The target is ArsD, the arsenical resistance operon trans-acting repressor from Enterococcus; the sequence used here may cover just one domain.

Target sequence: MIKLECFILSENFSSNIDFEIFESINNNVFKENYFLIKGESLETHIIFLDEDKKSLVNNRKVQKYYDENDVSVFPLVLLNDEIISRGRFLSSGELADILDIGLSTQQNPELENE

The starting design is a 77-residue minibinder: MSEKIKELFEFIKEVLKNYEGIYIYGLKLHVSKKRIIIIFDKKWGKISEEDKKKIIEKLKELFPDYEISPNIFKINQ

Backbone model:
């Protein structure tokens, strides 16, 4: 089983291409296809801590950072309860390696700075 | 938009039916950003250039407002 959790503070959240890629796998259709093809169960969660503090009760590592009020630690990414990224989202390469998949992103050429 | 995505998946399934275990896992379209995200099998490079071209032409047909790169199937670096 693969569990990926992204803990975000809305106050310092800025959506970027890395977040959009993670958002693209955070749906039931992808997870069902992933299980059918890879034989692996996938859980993904995007948690805005100012909206869903119940998740803090279930994750003491994240709660400790949240209670310390160190906003620079967020976004905080966990893989199977292990912190693998602090202060940034996973890159597309990191996510692709974890899931053993290919990822391709295309944008209009005049906006290739992302 | 979901009807176009469903049609795309059915077309890709047919193109790839004789290939061993090669699938698209997902596709996301951002209309306002003109961005396409394709999530696919790492074995994508084993697909013939002819079959890749068929898929690219289908993408252009279904999403004419997008500029579809011939390199859309490159593996991330």
């Amino acid at each position: 089983m693969i569990k990926l959790e992204c803990f975000i503070l809305s106050e310092n959240f800025s959506s970027n291409i890395d977040f959009e890629i993670f958002e693209s796998i955070n749906n039931n259709v992808f997870k069902e296809n992933y299980f059918l093809i890879k034989g692996e169960s996938l859980e993904t969660h995007i948690i805005f801590l100012d909206e869903d503090k119940k998740s803090l009760v279930n994750n003491r590592k994240v709660q400790k950072y949240y209670d310390e009020n160190d906003v620079s630690v967020f976004p905080l990414v966990l893989l199977n309860d292990e912190i693998i990224s602090r202060g940034r989202f996973l890159s597309s390469g990191e996510l692709a390696d974890i899931l053993d998949i290919g990822l391709s992103t295309q944008q209009n050429p005049e906006l290739e700075n992302e | 938009m979901s009807e176009k995505i469903k049609e795309l998946f059915e077309f890709i399934k047919e193109v790839l039916k004789n290939y061993e275990g090669i699938y698209i896992y997902g596709l996301k379209l951002h209309v306002s950003k003109k961005r396409i995200i394709i999530i696919f099998d790492k074995k994508w490079g084993k697909i013939s250039e002819e079959d890749k071209k068929k898929i690219i032409e289908k993408l252009k047909e279904l999403f004419p407002d997008y500029e579809i790169s011939p390199n859309i199937f490159k593996i991330n670096q």

The site has two parts: a helical surface on the target, including Glu20, Ile21, Ser24, Phe30 and Tyr34, and a target strand running from Gly102 to Gln107. At the start, the binder's second strand pairs with that strand through backbone hydrogen bonds, while side chains from both binder strands rest on the helices.

Every structure and binding outcome here is computed, not measured. Each trial makes substitutions in the binder and is compared with the best design so far.

What happens with Lys33→Gln and Glu67→Lys, both in binder loops?

Result: The pair is predicted to impair binding and is dropped. Lys33 forms a salt bridge with the target's Glu20, while Glu67 only grazes the target. Neutral glutamine cannot keep that bridge, but the variant has no reliable pose, and neither substitution can be singled out.

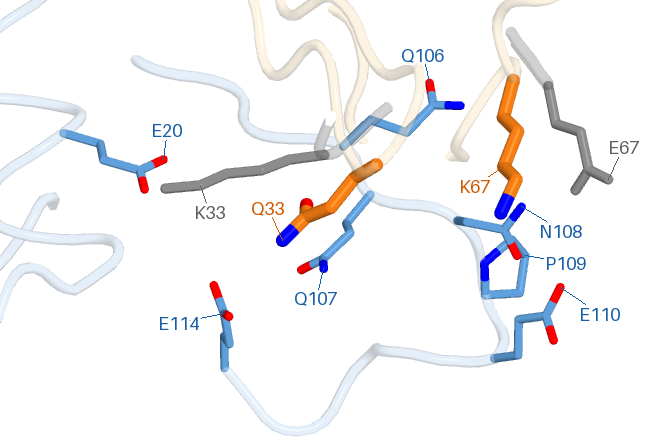
Lys33→Gln and Glu67→Lys near the target's Glu20 and Gln106 to Pro109, with old side chains gray, new ones orange and target residues blue. In every panel, a dashed line is a polar contact in that particular model; the discussion ignores those that don't recur across predictions.

How does the binder respond to Lys33→Pro, plus Ile36→Leu and Phe40→Lys in its second strand?

Result: This combination is predicted to improve binding, and all three are carried forward. Pro33 gives up the bridge to the target's Glu20 and rests against Gln107. Leu36 and Lys40 preserve the backbone bonds to the target's Gln106 and Gly102, and Lys40 trades contact with Leu103 for a hydrogen bond to Ser104. A polar side chain may suit this strand edge, though the credit cannot be divided.

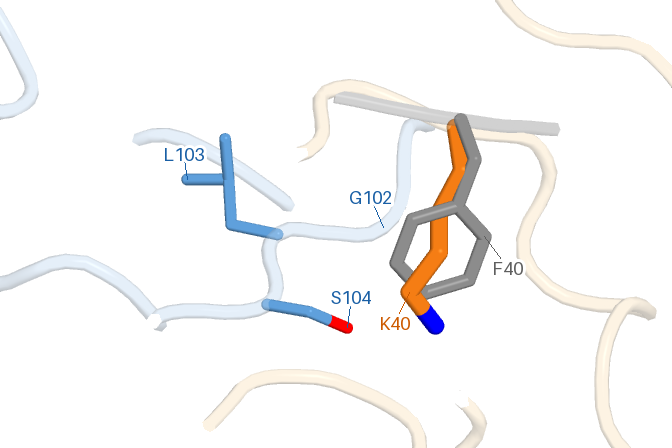
Phe40→Lys beside the target's Gly102, Leu103 and Ser104.

What does Lys40→Pro do in that same strand?

Result: It is predicted to impair binding severely and is discarded. No dependable pose emerges. Phenylalanine and lysine both bond to the target's Gly102 through their backbone, whereas proline lacks an amide hydrogen and fits strands poorly, so it probably disrupts the pairing.

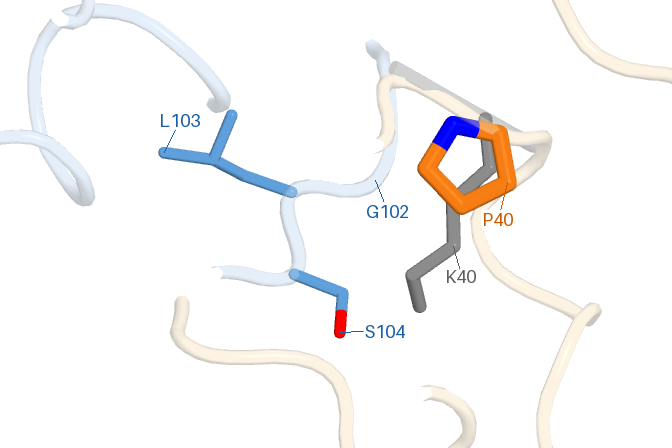
Lys40→Pro with the target's Gly102, Leu103 and Ser104.

What about Tyr25→Glu, Lys40→Phe and Glu67→Asp together?

Result: The set is predicted to impair binding greatly and is not kept. Tyr25, in the binder's first strand, nestles against the target's Phe30, Tyr34, Ile37, Lys38 and Ile101. A negative charge in that largely hydrophobic patch is a plausible culprit, especially as the starting design tolerates Phe40. However, Glu67 now touches the target's Asn108 and Pro109, and the variant's pose is too uncertain to separate the effects.

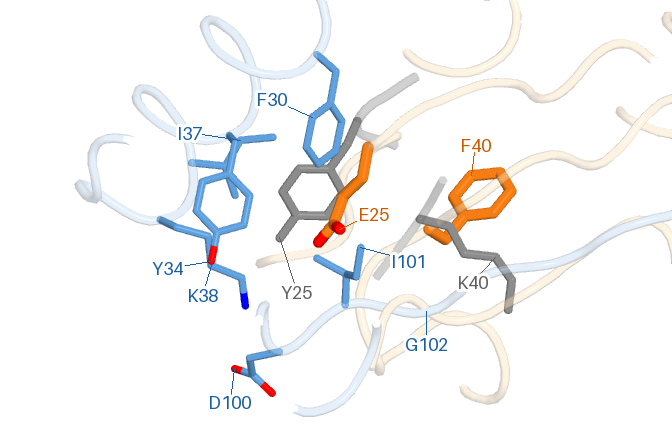
Tyr25→Glu and Lys40→Phe with the target's Phe30, Tyr34, Ile37, Ile101 and Gly102.

How does Tyr25→Val fare alone?

Result: Valine is predicted to impair binding, so tyrosine stays. The model cannot place this variant with confidence. Valine is hydrophobic but probably too small to cover the patch that the aromatic ring spans.

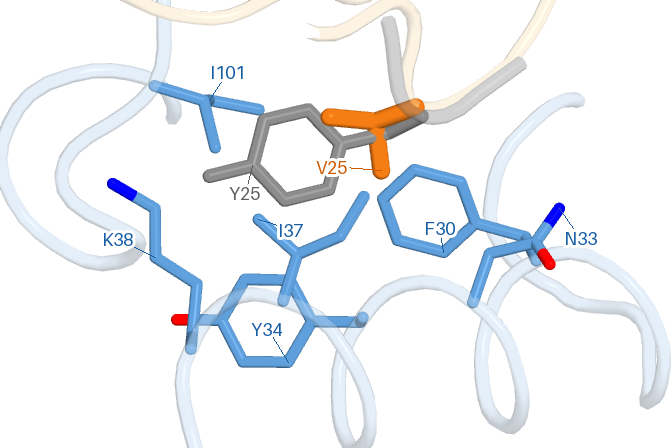
Tyr25→Val among the target's Phe30, Tyr34, Ile37 and Ile101.

What follows from Ile72→Tyr, in the loop near the binder's C-terminus?

Result: The substitution is predicted to impair binding sharply and is rejected. Ile72 lies against the target's Gln106 and makes a backbone hydrogen bond to Ser104. A phenol ring may not fit this spot, although there is no trustworthy pose to confirm it.

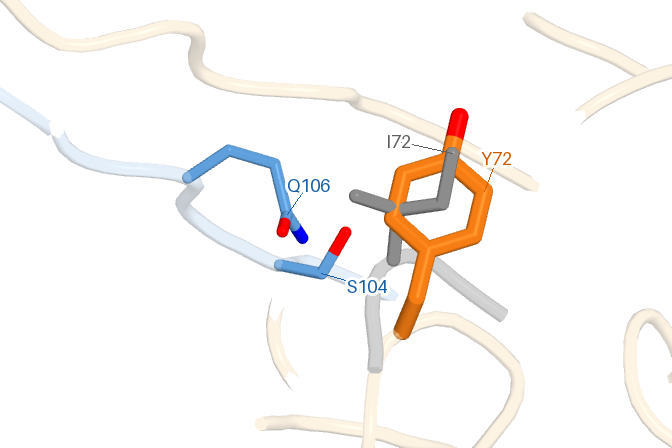
Ile72→Tyr next to the target's Ser104 and Gln106.

What is the effect of Ile37→Asn with Ser69→Asp?

Result: Together they are predicted to impair binding heavily, and both are dropped. The binder's Ile37, in the middle of the pairing strand, touches the target's Thr105, and Ser69 hydrogen-bonds to Gln106. Asparagine is more polar and less suited to strands than isoleucine, while aspartate adds a charge. Either could explain why no clear pose remains.

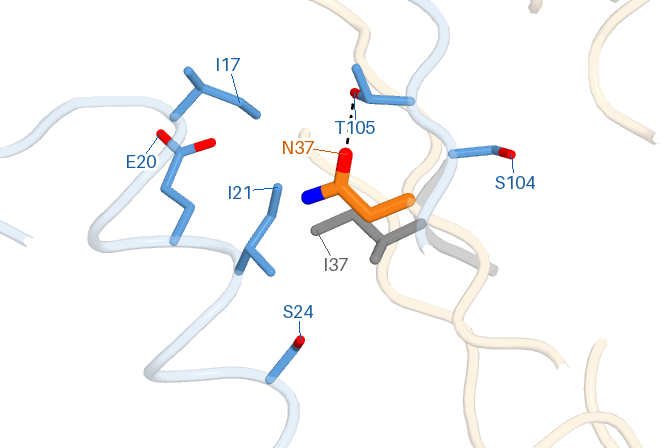
Ile37→Asn facing the target's Glu20, Ile21, Ser24 and Thr105.

How about Asp65→Tyr, earlier in the C-terminal loop?

Result: It is predicted to impair binding, and aspartate remains. Asp65 has a backbone hydrogen bond with the target's Asn108. A bulky ring might reshape the loop, but the variant's placement is too uncertain to tell.

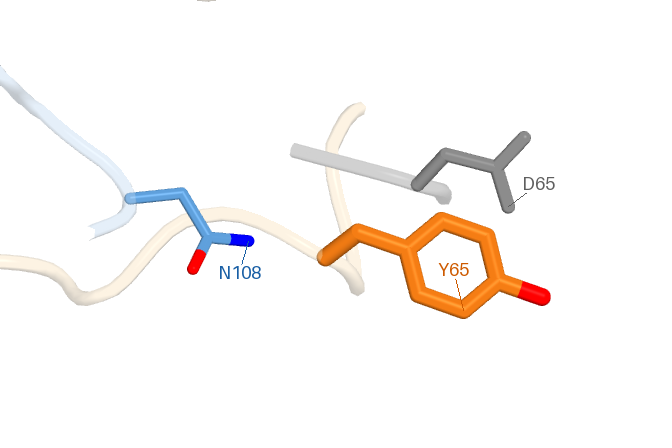
Asp65→Tyr beside the target's Asn108.

What does His30→Asn do in the binder's first strand?

Result: Asparagine is predicted to improve binding and joins the best design so far. Histidine hardly reaches the target's Glu20, whereas asparagine settles against it. The compact amide appears to fit better beside the acid, even though the binder's Asn76 loses a backbone bond to the target's Leu103.

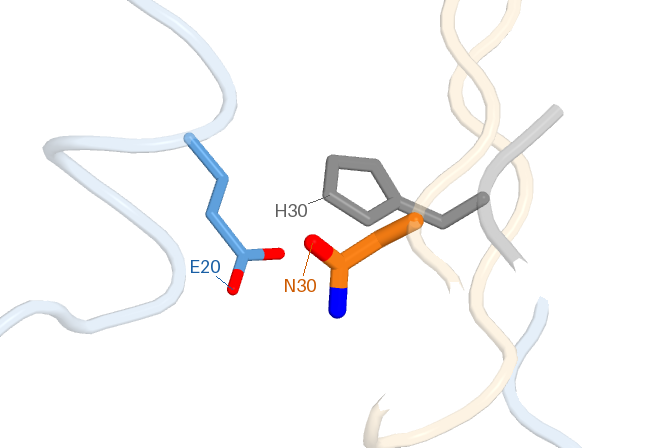
His30→Asn beside the target's Glu20.

How do Tyr25→Ile, Pro33→Asp and Glu67→Lys work as a group?

Result: The three are predicted to impair binding and are set aside. Ile25 keeps most of tyrosine's neighbours but loses the target's Lys38. Asp33 gives up proline's contact with the target's Gln107, and Lys67 shifts its backbone bond from Asn108 to Gln107. Lesser coverage at position 25 would fit the valine result, but all three could contribute.

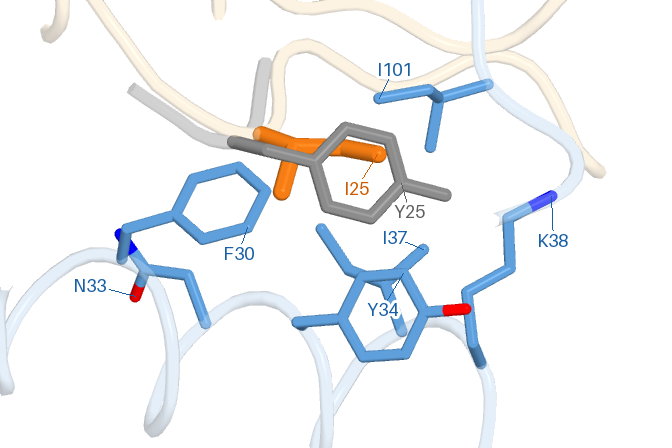
Tyr25→Ile among the target's Phe30, Tyr34, Ile37, Lys38 and Ile101.

What comes of the loop substitutions Glu67→Gly and Ile75→Lys?

Result: This pair is predicted to improve binding, and both are kept. Gly67 loses glutamate's contacts with the target's Asn108 and Pro109, and position 75 has no lasting contact before or after. Nearby, the binder's Tyr66 gains a backbone bond to the target's Gln107, and Asn71 a hydrogen bond to Gln106, though a few contacts elsewhere lapse. Glycine's flexibility may let the loop settle along the target strand, but Lys75 could also matter.

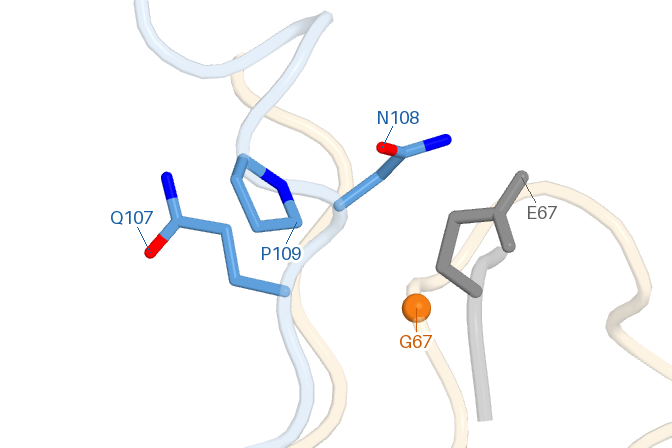
Glu67→Gly near the target's Gln107, Asn108 and Pro109.

What happens with Asp41→Thr and Lys42→Trp, just past the pairing strand?

Result: They are predicted to impair binding by a wide margin and are abandoned. Asp41 only brushes the target's Gly102, but Lys42 forms a salt bridge with Asp97 and leans on Ile101. Putting a large neutral ring at this acidic spot is the likelier cause, although neither change is tested alone and the pose is unresolved.

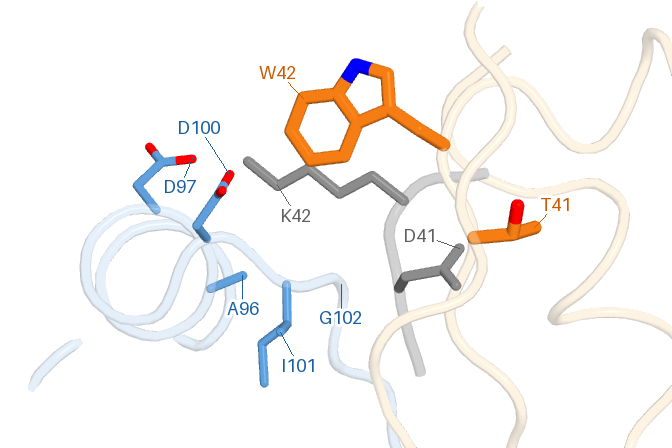
Asp41→Thr and Lys42→Trp near the target's Asp97, Asp100, Ile101 and Gly102.

Does Lys74→Tyr, near the binder's C-terminus, make a difference?

Result: It is predicted to impair binding, so lysine is retained. Neither residue touches the target consistently here, and the binder's Ile72 even gains contact with the target's Ser104 and Gln106. The contacts do not explain this outcome.

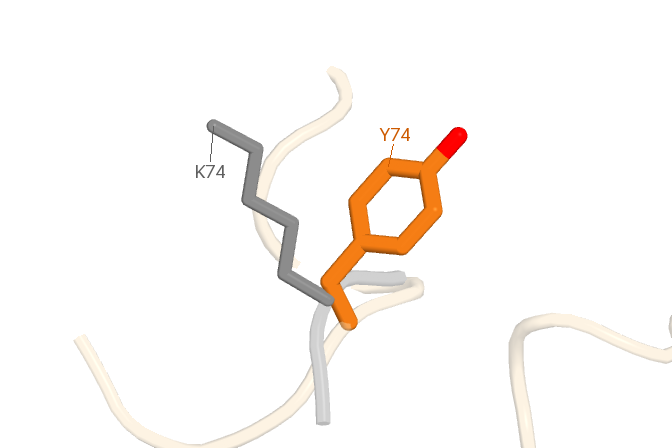
Lys74→Tyr, with no target residue close enough to be drawn.

What about Leu29→Ala in the first strand, with Gln77→Asn at the C-terminus?

Result: The two are predicted to improve binding and are adopted. Position 29 makes no persistent target contact either way. Gln77 only skims the target strand, whereas Asn77 bonds backbone to backbone with Leu103 and hydrogen-bonds to Ser104. The binder's Asn30 also gains a hydrogen bond to the target's Glu20. The shorter amide seems to anchor the tail, though Ala29 may help indirectly.

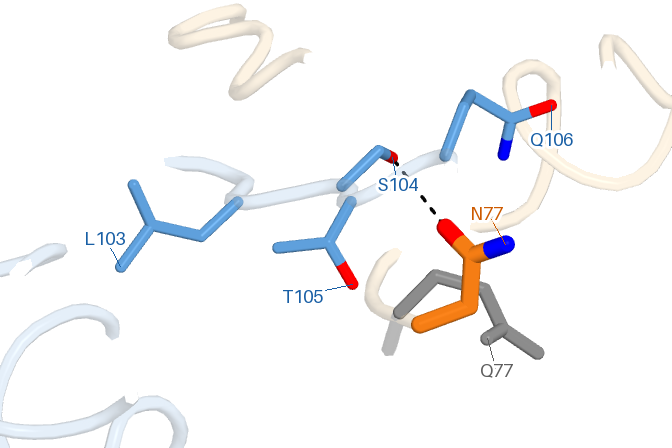
Gln77→Asn alongside the target's Leu103 to Gln106.

How do Ile38→Phe, Asp65→Tyr and Ile72→Ala turn out?

Result: The trio is predicted to impair binding drastically and goes no further. The binder's Ile38 pairs with the target's Ser104, and Ile72 rests on Ser104 and Gln106. Phenylalanine could crowd this region and alanine could leave a gap, while Tyr65 has already been unfavourable alone. Without a credible pose, their shares are unknown.

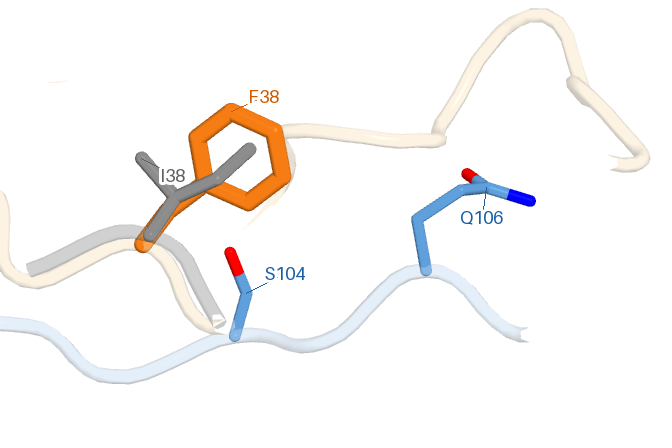
Ile38→Phe near the target's Ser104 and Gln106.

What do Asn30→Arg, Tyr66→Asn and Ile72→Tyr do in combination?

Result: These are predicted to impair binding steeply, and none is kept. The original residues engage the target's Glu20, Gln107, and Ser104 with Gln106, respectively, while the variant finds no convincing pose. Tyr72 was very costly alone and may suffice to explain this, so little can be concluded about the other two.

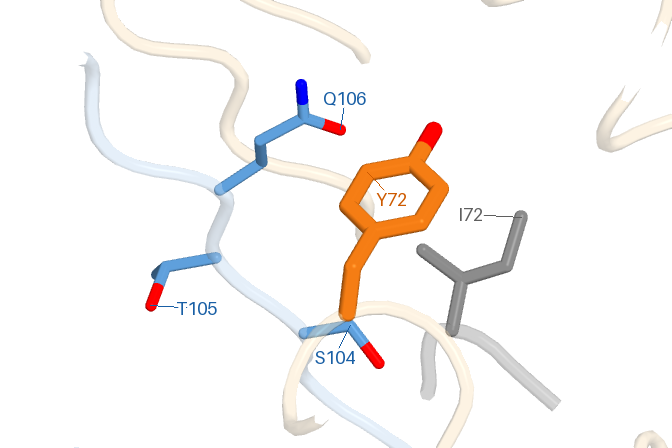
Ile72→Tyr with the target's Ser104, Thr105 and Gln106.

What does Pro33→Lys, a return to the starting residue, do?

Result: Lysine is predicted to improve binding and is kept. By now, Pro33 has no regular target contact. Lys33 makes a backbone hydrogen bond to the target's Gln107 instead of its original bridge to Glu20, and the binder's Asp65 regains its bond to Asn108. Freeing the loop from proline's ring may be what helps, a reminder that a residue's role depends on its surroundings.

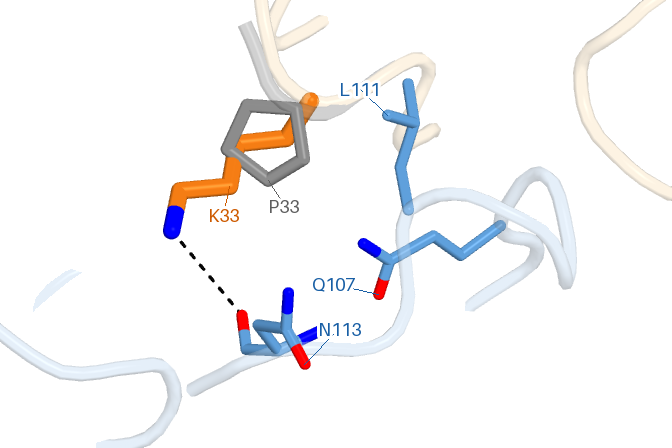
Pro33→Lys near the target's Gln107, Leu111 and Asn113.

That variant is the best design overall, with a confidently modelled interface and far better predicted binding than the start. It carries Leu29→Ala, His30→Asn, Ile36→Leu, Phe40→Lys, Glu67→Gly, Ile75→Lys and Gln77→Asn.

Final sequence: MSEKIKELFEFIKEVLKNYEGIYIYGLKANVSKKRLIIIKDKKWGKISEEDKKKIIEKLKELFPDYGISPNIFKKNN

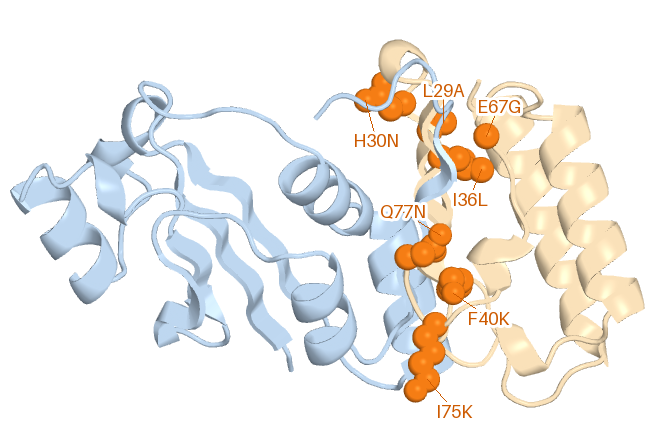
The final complex, with the target pale blue, the binder pale orange and side chains that differ from the start as orange spheres.

For this target, the predictions favor a binder that holds the Gly102 to Asn108 stretch with backbone hydrogen bonds, both from an unbroken strand at binder positions 34 to 40 and from the C-terminal loop. In that loop, the favored design has glycine at 67, a mid-sized hydrophobic isoleucine at 72 and a short amide at 77.

Against the helices, the predictions favor a large aromatic at binder position 25, with hydrophobic residues retained at 37 and 39. Asn30 and Arg35 complement the target's Glu20, Lys42 meets its Asp97 and Asp100, and lysine beats proline at binder position 33 in the final setting. They disfavor proline at 40, valine at 25 and tyrosine at 65, 72 or 74. Glutamate at 25, asparagine at 37 and tryptophan at 42 also look risky, though each appears only alongside other substitutions.